Target, a GntR family transcriptional regulator from Streptosporangium: MRAATSRWLTGGLVYRQLADRIRAQITAGEYPRGSTLPSEPALAERFRVARSTVRRGLALLEGEGLITALPGRGRVVNDPDQETGPAYRYQVIANDLREQIRTGALVAGARLPSETALRRHHGASRNTVRQALDELRHEGLIVAAHGKGRFVRFAPD

Starting design, an 84-residue minibinder: SADARMRRQIRRYLAYVERQMLPADFEVFLRQARERVAGIESPERIAMTLFELFMEYIEEHPEAFLRDVRYDDAATRAEAEESQ

The predicted pose of the binder on its target:
Amino acid sequence: MRAATSRWLTGGLVYRQLADRIRAQITAGEYPRGSTLPSEPALAERFRVARSTVRRGLALLEGEGLITALPGRGRVVNDPDQETGPAYRYQVIANDLREQIRTGALVAGARLPSETALRRHHGASRNTVRQALDELRHEGLIVAAHGKGRFVRFAPD
Amino acid sequence: SADARMRRQIRRYLAYVERQMLPADFEVFLRQARERVAGIESPERIAMTLFELFMEYIEEHPEAFLRDVRYDDAATRAEAEESQ
């Protein structure tokens, strides 16, 4: 059982091999999106490597955007579809779009920027962008058109 | 009035559609639009008919309109157009 771990840890850069193994486990769902990885000591014990090797391997995964180190929680597996926290407010996005609708920069019938464009512009998560768009939809300011995006609603009154 | 508001929205919408197309394509759109709205008196029905026609046009020409060119383009194009 430990022999397989020892074998691949001797062939090349061990921290890269560790990172590759954890990446595969994340892809396979052994560490679900949004879950916390085992601690550095636990990973060092599991893979029979030094803690410095674990830290280097995890740094690679952080640099690739697969995990995030959070104070008090350890390292969390990123979920690109999940809100990353309260640091960015969906109200900022909703207010910006609402103002564009109010001023006519986005006229009735016009297509809104895509979710991807909004994420890039605001530096916000997909879930935060979706919350903002859902707020505008619930207010009756926009509609979704099947397969074509979201549009400013015509307001007859 | 609601009719006056809707007519203003229609004018602004047509200006918006014109900005989304090459001039020749906009002329085709306008020709189809006039045919489609012929006999419709309700401004609300006219607006929805134009919106549906534009959605059909986007479906037929997805490379021209379905992509958000870029989020920065709505605000940036307005600024660039004003400086021309």

The site takes in the target's loop from Val107 to Ser114, its strand residues Lys148 and Phe151, and its tail from Phe154 to Asp157. The binder faces it with helices 1, 3 and 4. Residues numbered 100 or above belong to the target. All structures here are predicted, and the effect of each substitution is inferred from the modelled interface rather than measured.

Step 1 is Tyr13Lys in helix 1, where the tyrosine lies against the target's Gly109 and Phe154. Against the starting design, predicted binding is far weaker. The variant has no reliable placement on the target. A flexible, charged side chain is probably a poor substitute for a ring covering exposed backbone and a phenylalanine.

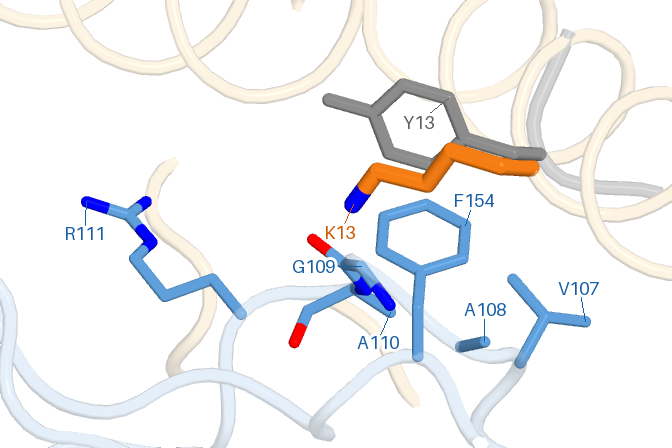
Tyr13Lys overlaid on the earlier pose, with the old side chain in gray, the new one in orange and target residues, including Gly109 and Phe154, in blue. Throughout, dashed lines are the polar contacts of just the one model drawn; the text follows the consensus of the predictions, so the two can differ.

Step 2 is Ala2Pro at the start of helix 1, where the alanine only grazes the target's Pro156. The predicted outcome is no real change in binding, and Ala2 stays. The proline rests against Pro156, apparently adding little. The first turn of a helix generally accommodates proline well.

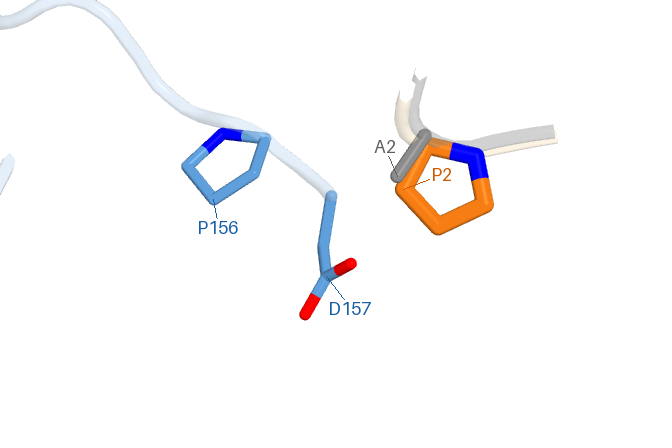
Ala2Pro beside target residues Pro156 and Asp157.

Step 3 is Phe51Met in helix 3, where the ring contacts the target's Gly109, Phe151 and Phe154. As a result, computed affinity drops. Methionine reaches the same residues, but the binder shifts: Arg12 leaves the target's Val107, and Tyr71 leaves Gln100 and Leu118. A rigid ring may seat the binder better against this aromatic surface.

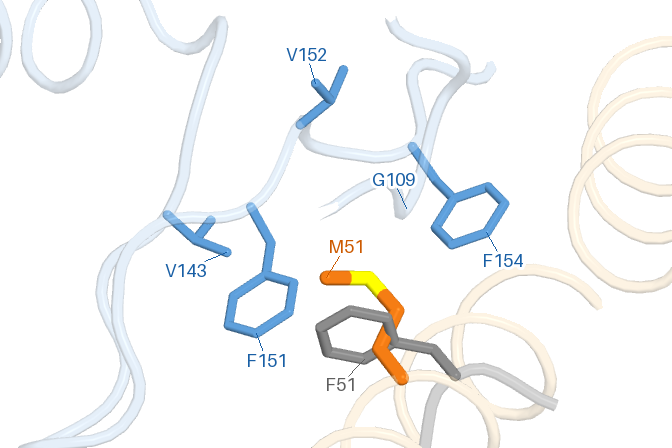
Phe51Met among target residues Gly109, Phe151 and Phe154.

Step 4 is Met6Ile in helix 1, where the methionine leans on the target's Pro156. Predicted affinity declines from that of the starting design. Isoleucine still meets Pro156, but Gln9 loses its hold on the target's Ala108 and Ala155, and Arg12 loses Val107. Branching close to the backbone may disturb how the rest of the helix lies.

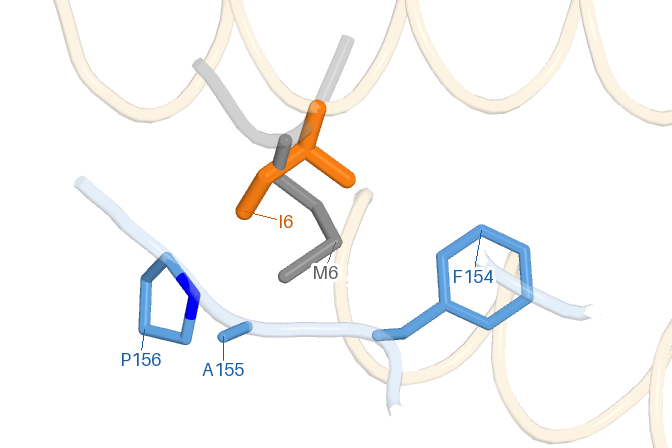
Met6Ile near target residues Phe154, Ala155 and Pro156.

Step 5 is Leu66Ser in the loop before helix 4, where the leucine has no lasting contact with the target. Compared with the starting design, modelled binding is stronger, and Ser66 is carried forward in the best design so far. Serine makes no steady contact either, and Tyr71 loses its hydrogen bond to the target's Gln100. The contacts do not explain the gain.

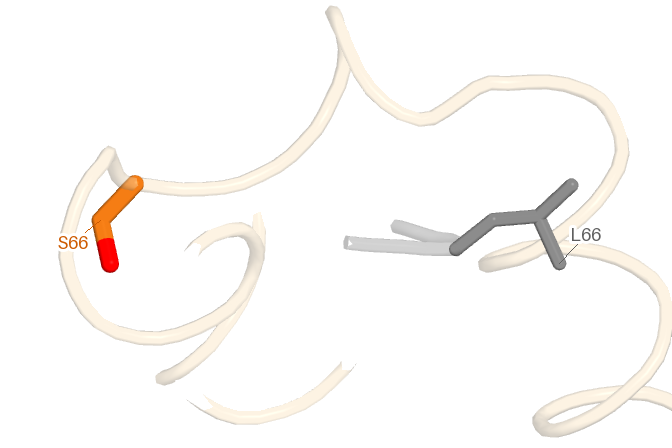
Leu66Ser, with no target residue near enough to be drawn.

Step 6 is Tyr16Leu in helix 1, where the tyrosine touches the target's Val107 and Ala110 and hydrogen-bonds to the backbone of Arg111. The outcome is a large predicted loss of binding. No dependable bound arrangement emerges. Leucine is hydrophobic, but lacks the reach and hydroxyl that probably fasten the helix to this target loop.

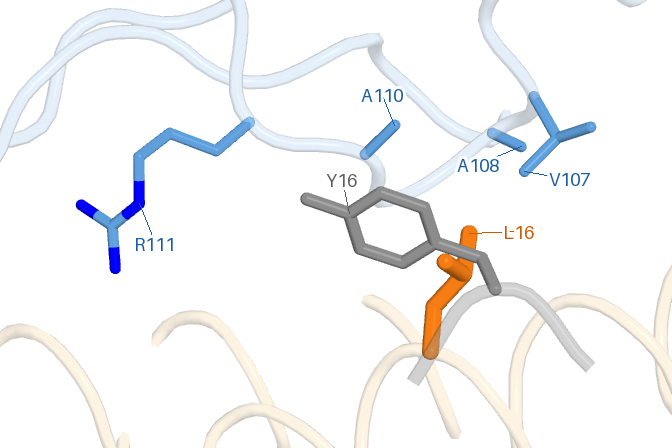
Tyr16Leu facing target residues Val107, Ala110 and Arg111.

Step 7 is Ala2Phe, at the helix 1 alanine that brushes the target's Pro156. With this substitution, affinity is expected to fall. The ring settles against Pro156 and the binder moves, with Tyr71 regaining its hydrogen bond to the target's Gln100. Since proline is tolerated here, bulk is the likely problem.

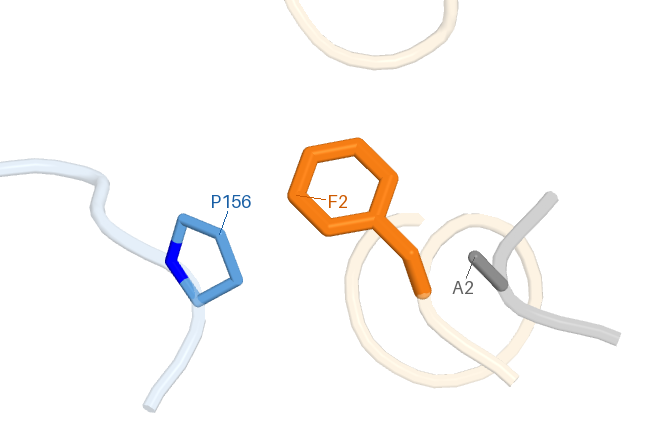
Ala2Phe next to the target's Pro156.

Step 8 is Gln9His in helix 1, where the glutamine fits against the target's Ala108 and Phe154 and hydrogen-bonds to the backbone of Ala155. Computed affinity shows a steep decline from the best design so far. The binder cannot be placed with confidence. The shorter, stiffer histidine probably cannot put a donor where the amide does.

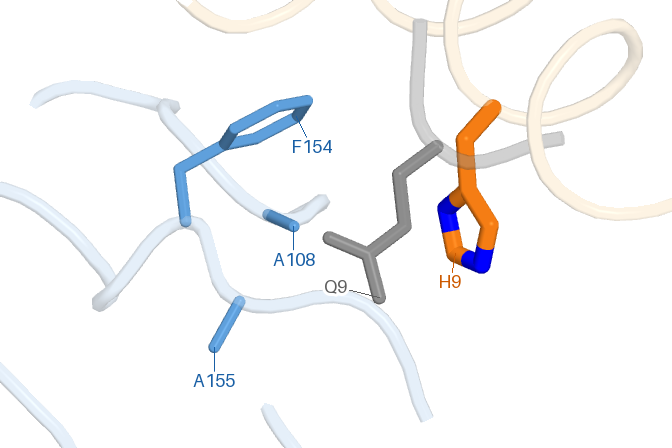
Gln9His with target residues Ala108, Phe154 and Ala155.

Step 9 is Gln9Arg, replacing the same link to the target's Ala108, Phe154 and Ala155. Versus the best design so far, predicted binding is much weaker. Arginine keeps the Phe154 contact and the backbone hydrogen bond but loses Ala108, while the binder shifts and Arg5 parts from the target's Asp157. The hydrogen bond alone seems insufficient without glutamine's size and shape.

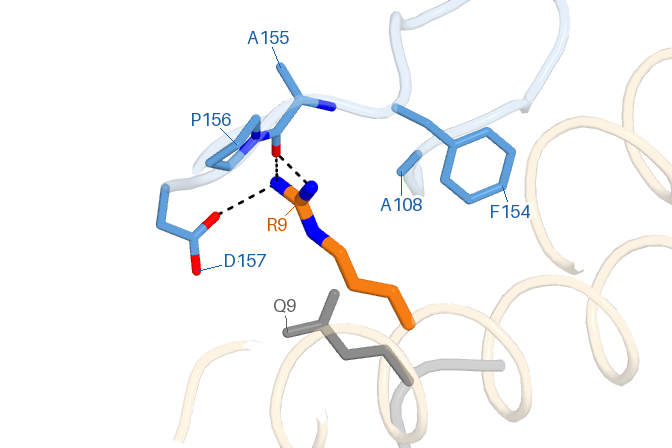
Gln9Arg beside the target's Ala108 and Phe154 through Asp157.

Step 10 is Met55Leu in helix 3, where the methionine sits on the target's Lys148 and Phe151. The outcome is a predicted gain in binding, and Leu55 is kept alongside Ser66. In a shifted pose, leucine retains these contacts and adds the target's Ala145. Its compact, forked end probably fills this nonpolar patch more snugly.

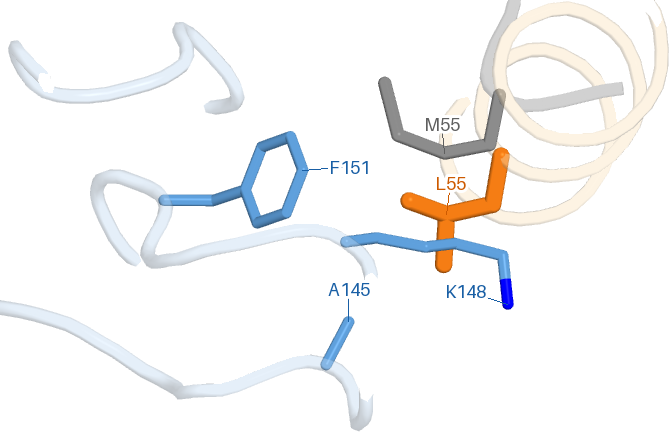
Met55Leu among target residues Ala145, Lys148 and Phe151.

Step 11 is Arg12Gly in helix 1, where the arginine now hydrogen-bonds to the target's Gly104 backbone as well as touching Val107. Modelled affinity is neither gained nor lost, so Arg12 stays. Glycine scarcely reaches Val107 and the hydrogen bond is gone, suggesting that these contacts contribute little.

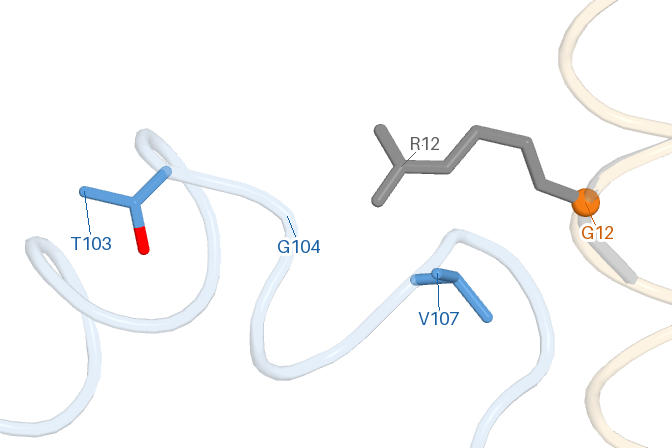
Arg12Gly near target residues Thr103, Gly104 and Val107.

Step 12 is Arg12Glu, reversing the charge beside the target's Gly104 and Val107. Predicted affinity shows no real departure from the best design so far, and the substitution is not kept. Glutamate lies against Val107, and Asp68 picks up packing against the target's Ser114. Charge appears to matter little here.

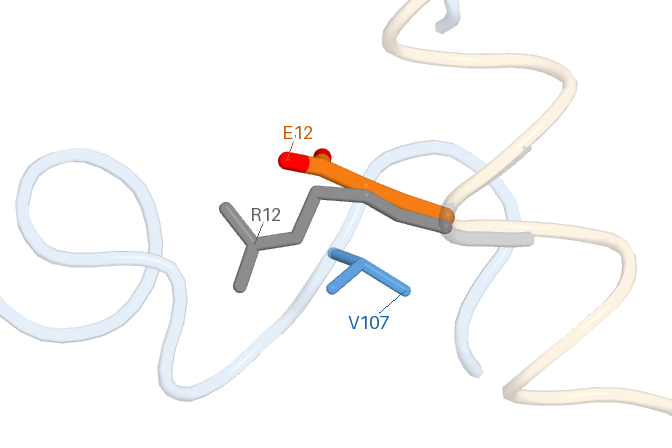
Arg12Glu beside the target's Val107.

Step 13 is Arg67Pro at the start of helix 4, where the arginine only skims the target's Arg111 and Ser114. Relative to the best design so far, computed binding is weaker. Proline has no stable contact, the binder moves, and Phe65 loses its backbone hydrogen bond to Arg111. Proline's restricted backbone may reshape the adjoining binder loop.

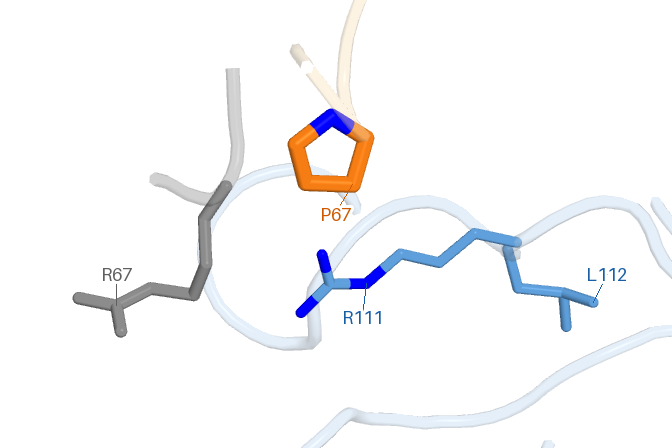
Arg67Pro near target residues Arg111 and Leu112.

Step 14 is Tyr13Ile, at the helix 1 ring that covers the target's Gly109 and Phe154. The predicted outcome is a large loss of binding. As with lysine, no convincing pose is found. Hydrophobicity alone therefore seems inadequate, and the broad, flat ring is probably what fits.

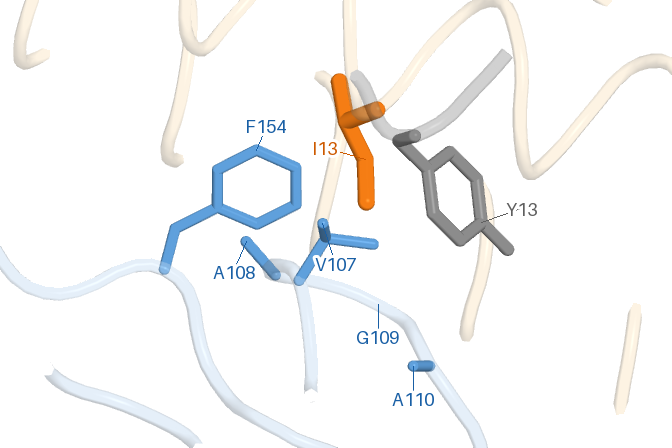
Tyr13Ile facing the target's Val107 through Ala110 and Phe154.

Step 15 is Gln9Phe, at the glutamine that contacts the target's Ala108, Phe154 and Ala155 backbone. As a result, predicted affinity falls sharply. The ring touches Ala108 and Phe154 but cannot make the hydrogen bond. As the binder shifts, Met48 meets Phe154, Met6 and Tyr13 leave it, and Leu55 leaves Ala145. Together with histidine and arginine, this suggests that the position needs both a close fit and a well-placed donor.

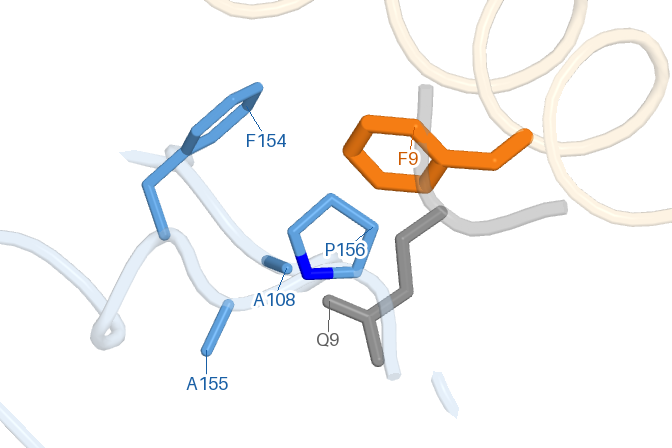
Gln9Phe with target residues Ala108, Phe154, Ala155 and Pro156.

Step 16 is Asp73Leu in helix 4, where the aspartate makes no persistent contact with the target. Predicted affinity shows a large improvement over the best design so far, and Leu73 is kept. Leucine lies against the target's Arg111 and the binder repositions. Phe54 now meets the target's Phe151, Ile58 meets Lys148, and the backbone hydrogen bond to Arg111 passes from Phe65 to Asp72. Phe51 gives up Gly109, and Tyr71 gives up His121. Leucine plausibly suits the nonpolar stem of Arg111 and helps helix 4 settle differently, so the gain may owe much to the wider rearrangement.

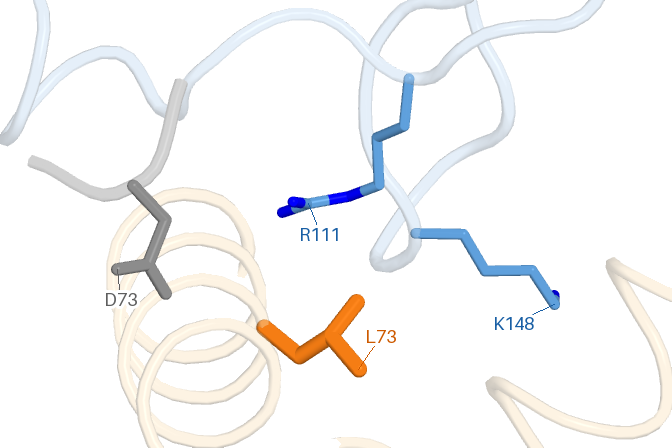
Asp73Leu beside target residues Arg111 and Lys148.

The best design overall carries Met55Leu, Leu66Ser and Asp73Leu, has a confidently modelled interface, and is predicted to bind far better than the start: SADARMRRQIRRYLAYVERQMLPADFEVFLRQARERVAGIESPERIAMTLFELFLEYIEEHPEAFSRDVRYDLAATRAEAEESQ

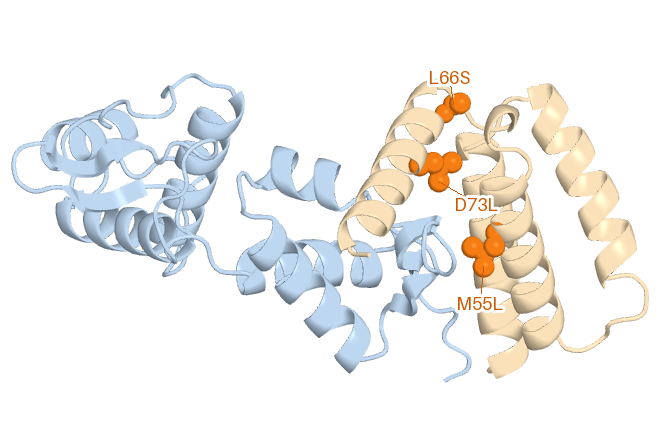
The whole final complex, with the target in pale blue, the binder in pale orange and the side chains that differ from the start as orange spheres.

For this target, the predictions favor a helix 1 that combines close packing with hydrogen bonds to the target's backbone: Gln9 at Ala108, Phe154 and Ala155, Tyr13 over Gly109 and Phe154, and Tyr16 reaching Arg111. On helix 3 they favor an aromatic ring at 51 against the target's Phe151 and Phe154, and leucine at 55 by Ala145, with Glu59 pairing with Lys148. They also prefer serine at loop position 66, for unclear reasons, and leucine at 73 against the target's Arg111. In the final model, helix 4 adds polar contacts, including salt bridges from Asp72 to Arg111 and from Glu82 to Arg126, though no step tests these individually.

Binder position 12 appears tolerant of changes in size and charge. The predictions disfavor a bulky ring at 2, isoleucine in place of Met6, methionine at 51, proline at 67 and, most strongly, every replacement tried for Gln9, Tyr13 or Tyr16.